Student: Which surface does this minibinder cover on its target, a co-chaperone DjlA N-terminal domain-containing protein from the Bacteroidota/Chlorobiota group?

Target: MEINQFTKDEKLALVGLIEHLLMADNVVSYEETEALRNVVSELGEHDYRSLIHDYKSIIENIDSFKQFLMNIERQEAREVIYGTLFEIAEADFFDENESELLDWLAKEWDLDISINKDETSI

Starting binder: DPKEELRETLVVIQILLERQMDRMLKKLEKAMEEEEEEEDGEEEIEEAIEKLMPLAEMYIIVNEMLEILNN

Computed backbone of the complex, before any changes:
Amino acid sequence: MEINQFTKDEKLALVGLIEHLLMADNVVSYEETEALRNVVSELGEHDYRSLIHDYKSIIENIDSFKQFLMNIERQEAREVIYGTLFEIAEADFFDENESELLDWLAKEWDLDISINKDETSI
Amino acid sequence: DPKEELRETLVVIQILLERQMDRMLKKLEKAMEEEEEEEDGEEEIEEAIEKLMPLAEMYIIVNEMLEILNN
Repeated sequence: MEINQFTKDEKLALVGLIEHLLMADNVVSYEETEALRNVVSELGEHDYRSLIHDYKSIIENIDSFKQFLMNIERQEAREVIYGTLFEIAEADFFDENESELLDWLAKEWDLDISINKDETSI
Repeated sequence: DPKEELRETLVVIQILLERQMDRMLKKLEKAMEEEEEEEDGEEEIEEAIEKLMPLAEMYIIVNEMLEILNN
């Protein structure tokens, strides 16, 4: 499943999570830039910026954002969103607040984060 | 296409710079409110400006590069 197949709510969830978790005061790495470039390329620049605007206008605090995220029900979309966030953040460290939100999300979305993605990894 | 890849990368950098500048502006606004209540608020304002200025300079450069690529 690709990001361009997402509903508007699923796209807003992805972009909102990116805005909330991954662009605080941290130095932006090449790998974060490359992973984000893939997201922007699939959504389009105009739609990506529109989703940022919507996120900032609609979602006032973490509690309302969590309520919004609970309404994302399509499991395939949940898995793609979480995997995309992990790829963006893998080049950087997680702080405590980011880890807590991601752990909460994995449980709320019933994600299997304990399974190795690749049975033969090099 | 290398030119299109460069343009897309610059767009991403532009988005990231806008995000960082917005966060620094919010920190600056908070520091200005705290200056009225605390003696050390002026130092926080100066630190916020020092971080914000290079971001703004990079933003101007990125915008100029995008204008060149779009012509």

Tutor: The binder's first helix lies across a hydrophobic patch including the target's V28, L36, V40 and Y48, bordered by charged E19, D25, R37 and R49. All structures and binding effects here are predictions, not measurements, and may be mistaken.

Student: The starting binder is our parent sequence until something beats it. What does Q14R do in the first round?

Tutor: Computed binding stays about level. The binder's Q14 hydrogen-bonds to target R49. Arginine might repel that residue, but the variant cannot be placed reliably, so its contacts are unknown.

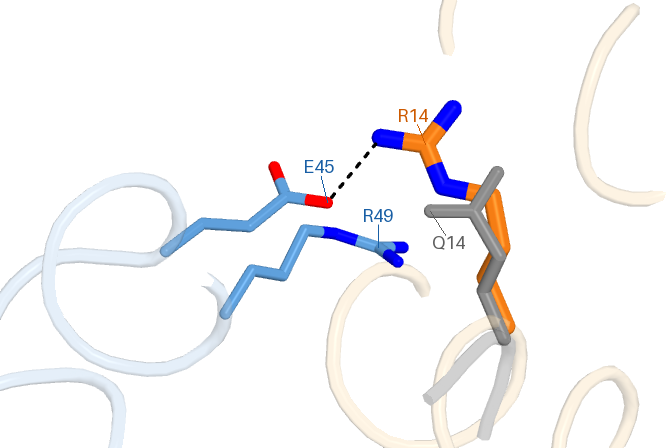
Q14R near target E45 and R49, with the old side chain gray, the new one orange and target residues blue. In every panel, a dashed line is a polar contact in that particular model; the description keeps to bonds found in a majority of the models.

Student: What about L16I/R23H/M24N?

Tutor: Computed binding goes up, making this the parent sequence. I16 keeps leucine's contacts with target V28 and L36 and adds L22. H23 retains a hydrogen bond to target M23's backbone and packs against M23 instead of A24. Position 24 makes little contact before or after. Closer hydrophobic packing may help, but no substitution can take sole credit.

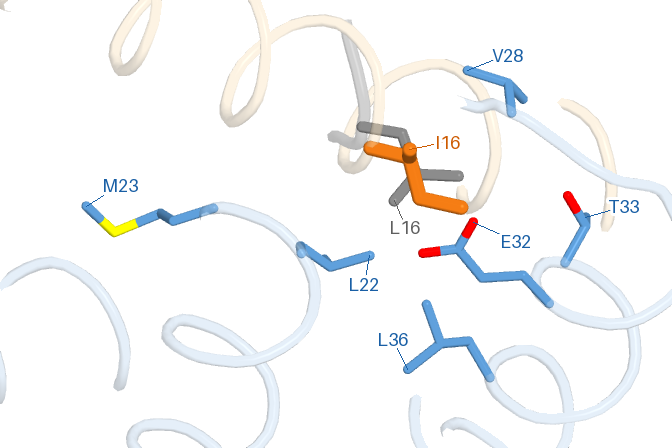
L16I with target L22, V28 and L36.

Student: And R19T?

Tutor: Up goes computed binding, and T19 joins the parent sequence. Arginine forms a salt bridge with target E19 but sits near positive K56. Threonine hydrogen-bonds to E19 and touches target L22, plausibly keeping a polar partner without the repulsion.

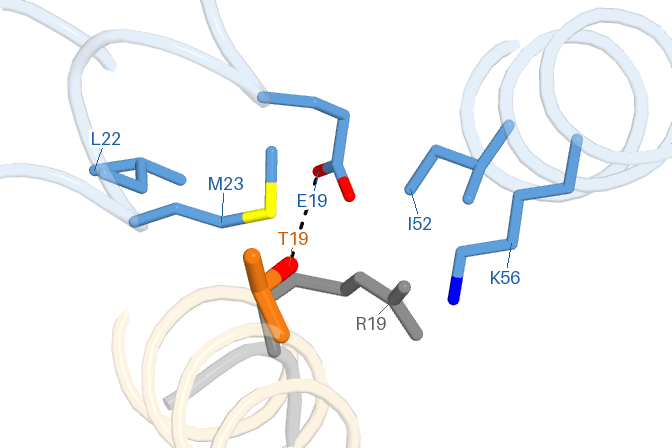
R19T among target E19, L22, I52 and K56.

Student: How does I15E/E18S/K51V fare?

Tutor: Computed binding goes down sharply, with no dependable placement. In the parent sequence, I15 rests on target V40, Y48 and R49, E18 pairs with R49, and K51, on the binder's second helix, touches target N26. Burying a charge and removing a salt bridge could both hurt.

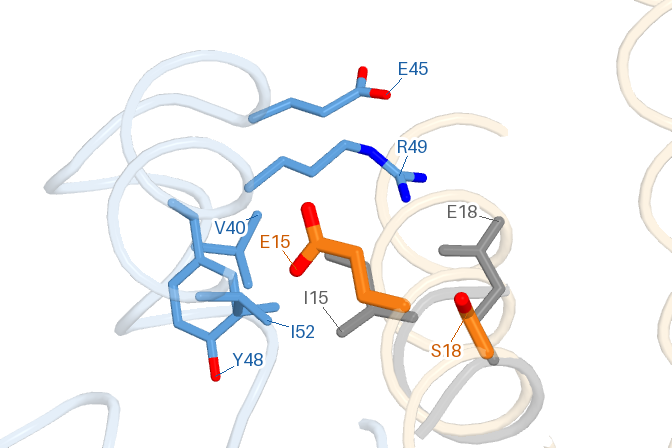
I15E/E18S overlaid on the earlier design's pose, near target V40, Y48 and R49.

Student: What happens with E5Y?

Tutor: Computed binding hardly moves, so E5 stays. Tyrosine lies against target R37, which glutamate only grazes, but the added contact brings no evident benefit.

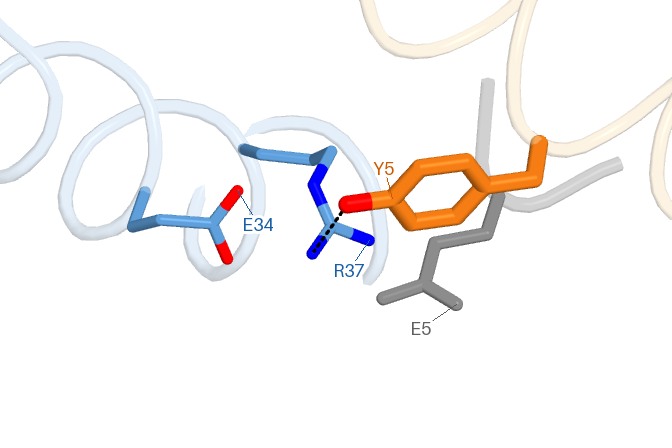
E5Y beside target E34 and R37.

Student: And E5D/V12I/I16L?

Tutor: This round sends computed binding down. All three positions keep their target partners, although binder E8 stops packing against target R37. The extra bulk at 12 or altered branching at 16 may fit less well, but the contacts don't settle it.

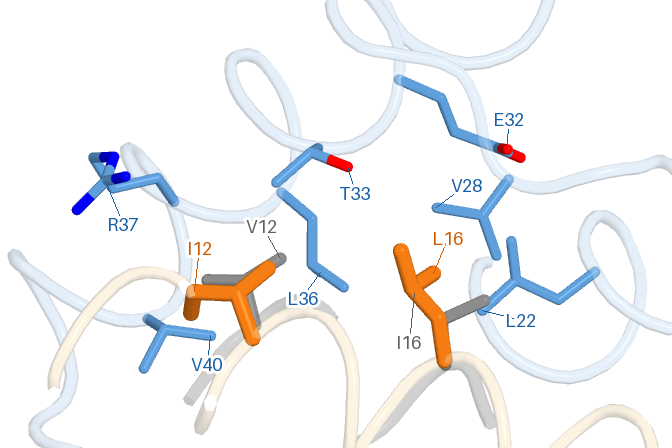
V12I/I16L against target L22, V28, T33, L36 and V40.

Student: What does T19I do?

Tutor: Computed binding goes down. Isoleucine adds contact with target M23 but loses the hydrogen bond to E19. Binder I16 also loses target L22, and binder D22 approaches the like-charged E19. Since threonine and isoleucine branch alike, the small size and hydroxyl probably matter.

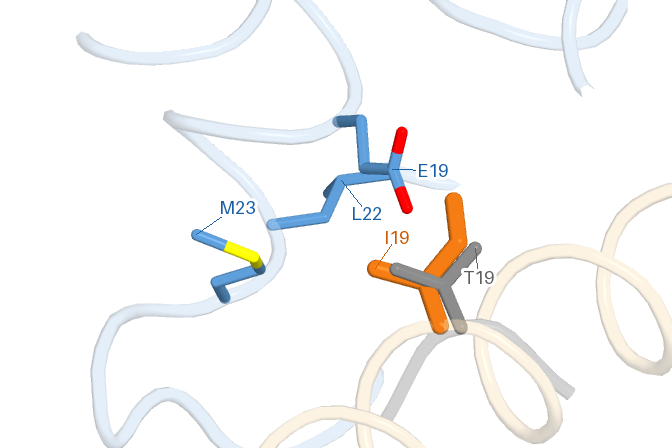
T19I beside target E19, L22 and M23.

Student: How about I15V/N24Y/K51F?

Tutor: It takes computed binding down. The shorter V15 keeps target Y48 but no longer reaches V40 or R49. Y24 loses the hydrogen bond that N24 now makes to target N26, while F51 preserves contact with N26. Either loss could contribute.

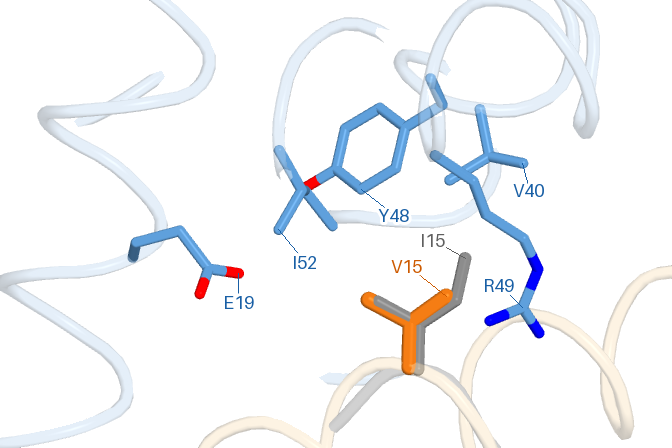
I15V facing target V40, Y48 and R49.

Student: And K51R?

Tutor: Computed binding is essentially unchanged. Lysine leans on target N26 and arginine only brushes it, suggesting that this contact matters little.

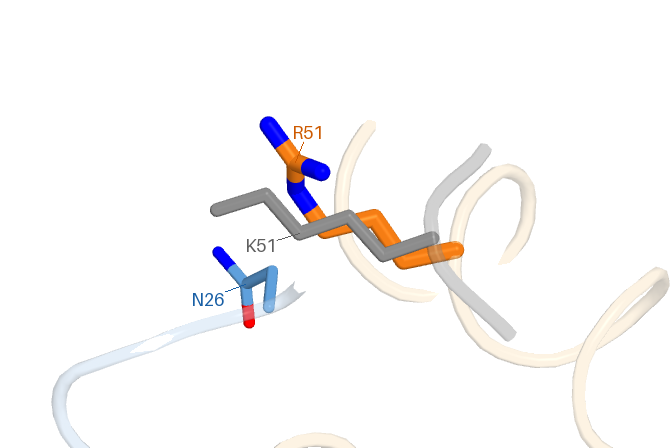
K51R next to target N26.

Student: What comes of V12D/H23L?

Tutor: Computed binding goes far down, and the binder's position becomes uncertain. V12 normally nestles among target T33, L36, R37 and V40, where burying aspartate would probably be costly. Replacing H23, which rests on target M23, may also contribute.

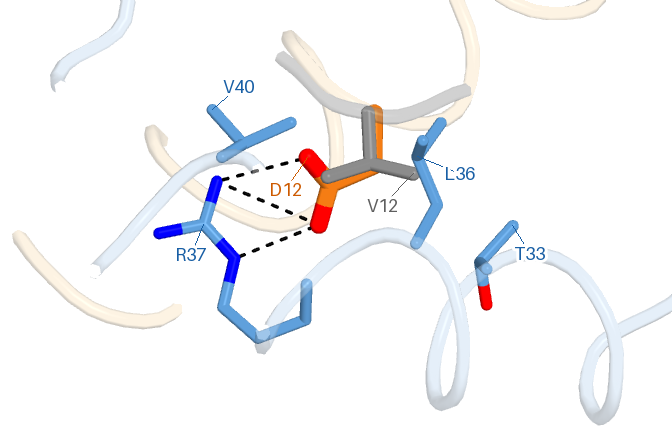
V12D amid target T33, L36, R37 and V40.

Student: And E5N?

Tutor: Computed binding holds steady. Asparagine turns a marginal contact with target R37 into a hydrogen bond, perhaps worth little because water competes for it.

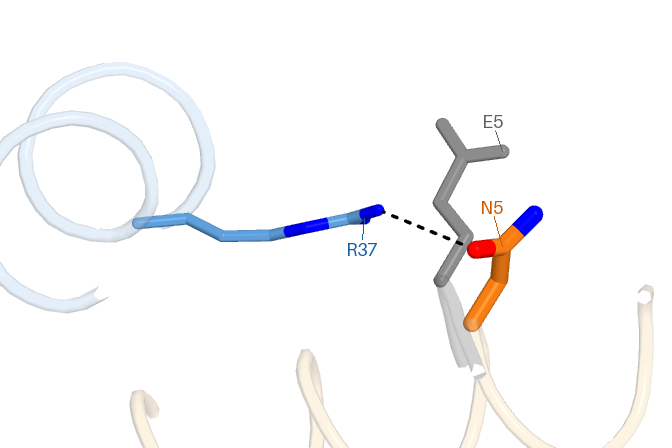
E5N beside target R37.

Student: What about I13N?

Tutor: There is little change in computed binding. I13 only skims target V28 and T33, and asparagine still skims T33, so there seems little packing to lose. Binder Q20 gains a hydrogen bond to target L22's backbone, but the parent sequence stands.

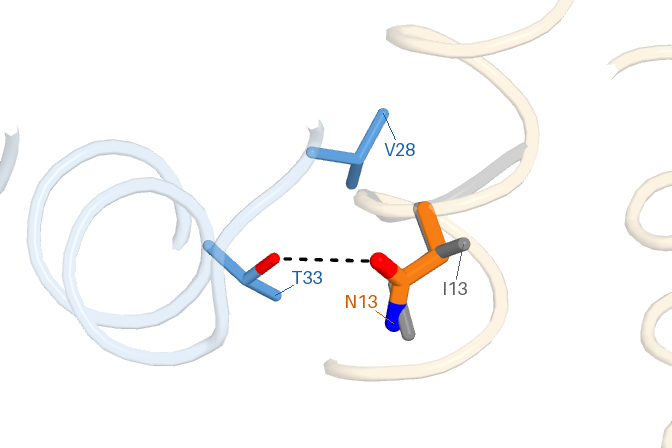
I13N near target V28 and T33.

Student: And N24G?

Tutor: Computed binding remains about the same. Glycine gives up the hydrogen bond to target N26, which therefore looks dispensable. That makes the loss of this bond a less likely explanation for I15V/N24Y/K51F.

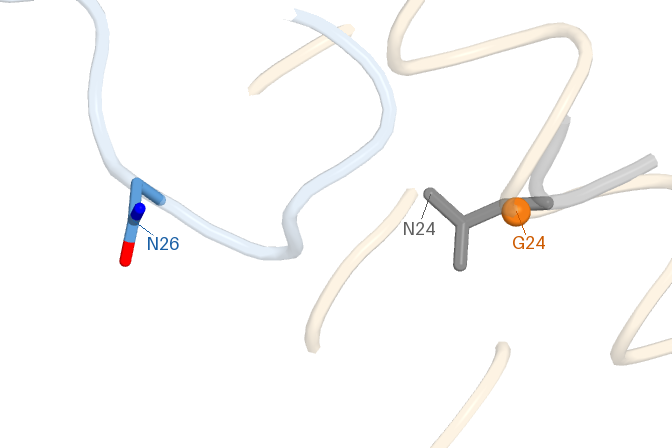
N24G beside target N26.

Student: How does E5L/I15M/D22E compare?

Tutor: It leaves computed binding level, so none is kept. L5 settles against target R37, M15 keeps isoleucine's partners and adds target E45, and E22 preserves the salt bridge to target K56. Positions 15 and 22 retain their chemistry, which may explain the tolerance.

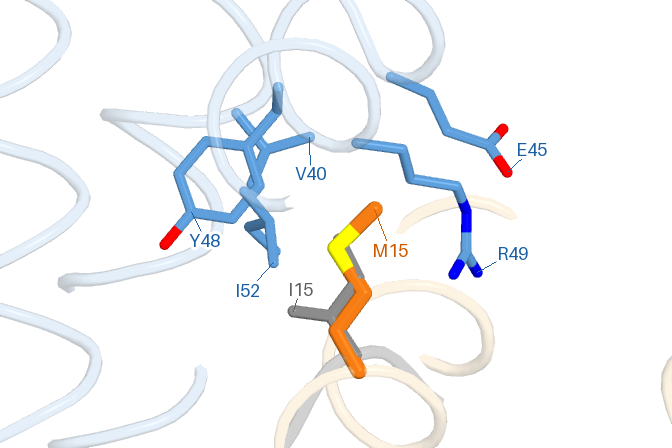
I15M among target V40, E45, Y48 and R49.

Student: What about I16Y/T19I/Q20M?

Tutor: Computed binding goes down steeply, leaving no trustworthy arrangement. Tyrosine may crowd the site that I16 fills between target L22, V28 and L36. The other substitutions remove groups that hydrogen-bond to target E19 and the D25 backbone, and T19I is already unfavorable alone.

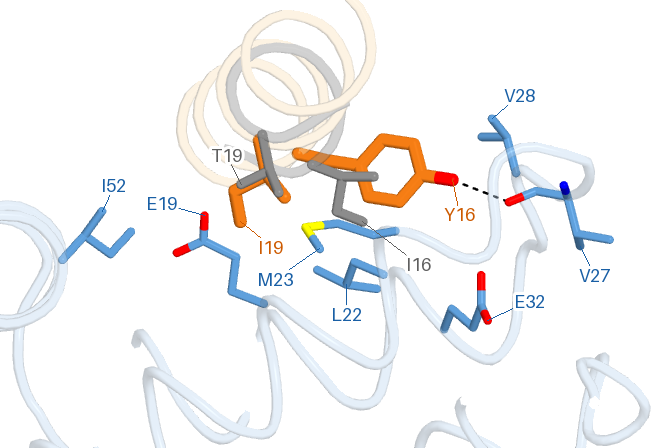
I16Y/T19I near target E19, L22, M23 and V28.

Student: And I16L/H23L?

Tutor: Computed binding goes a long way down. Yet L16 still meets target L22, V28 and L36, and L23 still meets target M23, so the contacts don't explain it. Each substitution also appears in an earlier unfavorable round, but never alone.

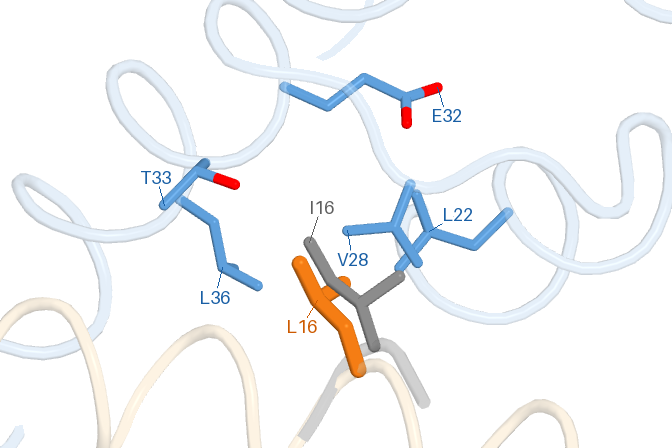
I16L against target L22, V28 and L36.

Student: What does Q20K do?

Tutor: Computed binding goes up, and K20 enters the parent sequence. Glutamine hydrogen-bonds to target D25's backbone and touches N26. Lysine bonds to the backbone of target L22, D25 and V27, forms salt bridges with D25 and E32, and lies along N26 and V28. Its positive tip seems well matched to this cluster of carbonyls and acids.

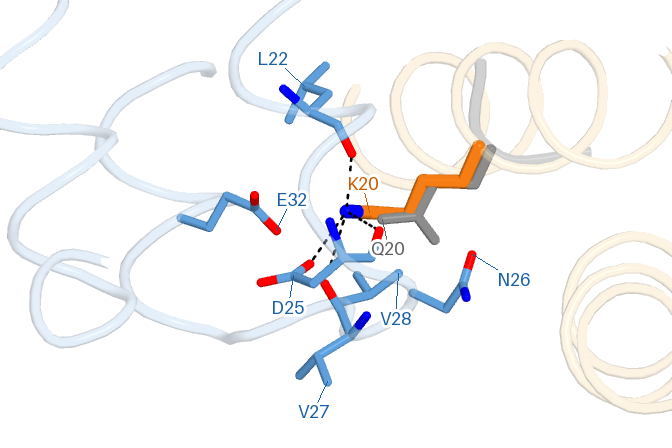
Q20K with target L22, D25, V27 and E32.

Student: How about T9D/I15L?

Tutor: Computed binding barely shifts, and neither is kept. D9 replaces a hydrogen bond to target R37 with a salt bridge, while L15 touches target Y48 and R49 just as isoleucine now does. Both look like even exchanges.

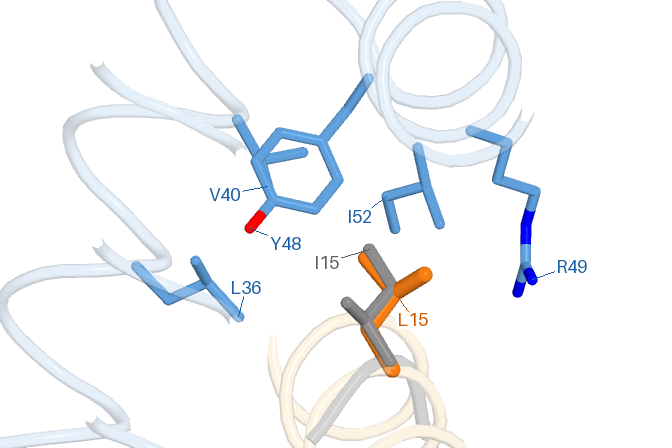
I15L facing target V40, Y48 and R49.

Student: And E5Y/V12A?

Tutor: With this pair, computed binding goes up, and both are kept. Y5 packs against target R37, which glutamate only grazes, and hydrogen-bonds to E34. A12 keeps target L36 and R37 but loses T33 and V40, while binder E8 gains packing with R37 and binder I15 with L36. Alanine may let the helix settle closer. E5Y alone is neutral in an earlier parent sequence, but V12A is never isolated, so they may cooperate.

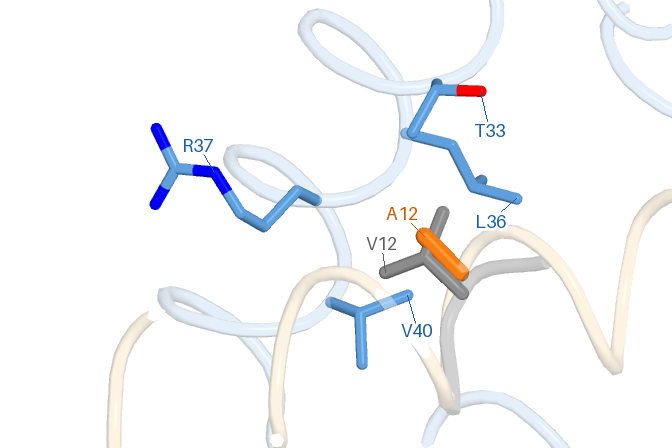
V12A amid target T33, L36, R37 and V40.

Student: Which design is best overall?

Tutor: The one carrying E5Y/V12A/L16I/R19T/Q20K/R23H/M24N. Its computed binding is far above the starting binder's, and its interface is predicted with confidence.

Final binder: DPKEYLRETLVAIQIILETKMDHNLKKLEKAMEEEEEEEDGEEEIEEAIEKLMPLAEMYIIVNEMLEILNN

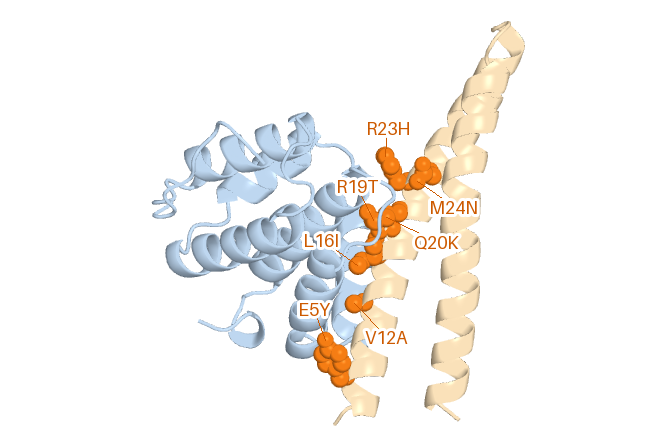
The final complex, with the target pale blue, the binder pale orange and side chains that differ from the start as orange spheres.

Student: So what does this target want from a binder?

Tutor: The predictions favor a helix with a hydrophobic center: isoleucine at 16 against target L22, V28 and L36, and isoleucine at 15 against target Y48, with leucine or methionine apparently tolerated at 15. They also favor small A12 together with Y5, and H23 against target M23, although that evidence comes from combined substitutions.

The clearest single gains are small, polar T19 beside target E19, and positive K20 reaching target D25, E32 and the nearby backbone. Around the edge, binder R7, E8, E18 and D22 form modelled salt bridges with target E45, R37, R49 and K56, respectively. Binder positions 13, 24 and 51 look more forgiving.

The predictions disfavor isoleucine at 19, and combinations that put an acid at 12 or 15, valine at 15, leucine or tyrosine at 16, or leucine at 23.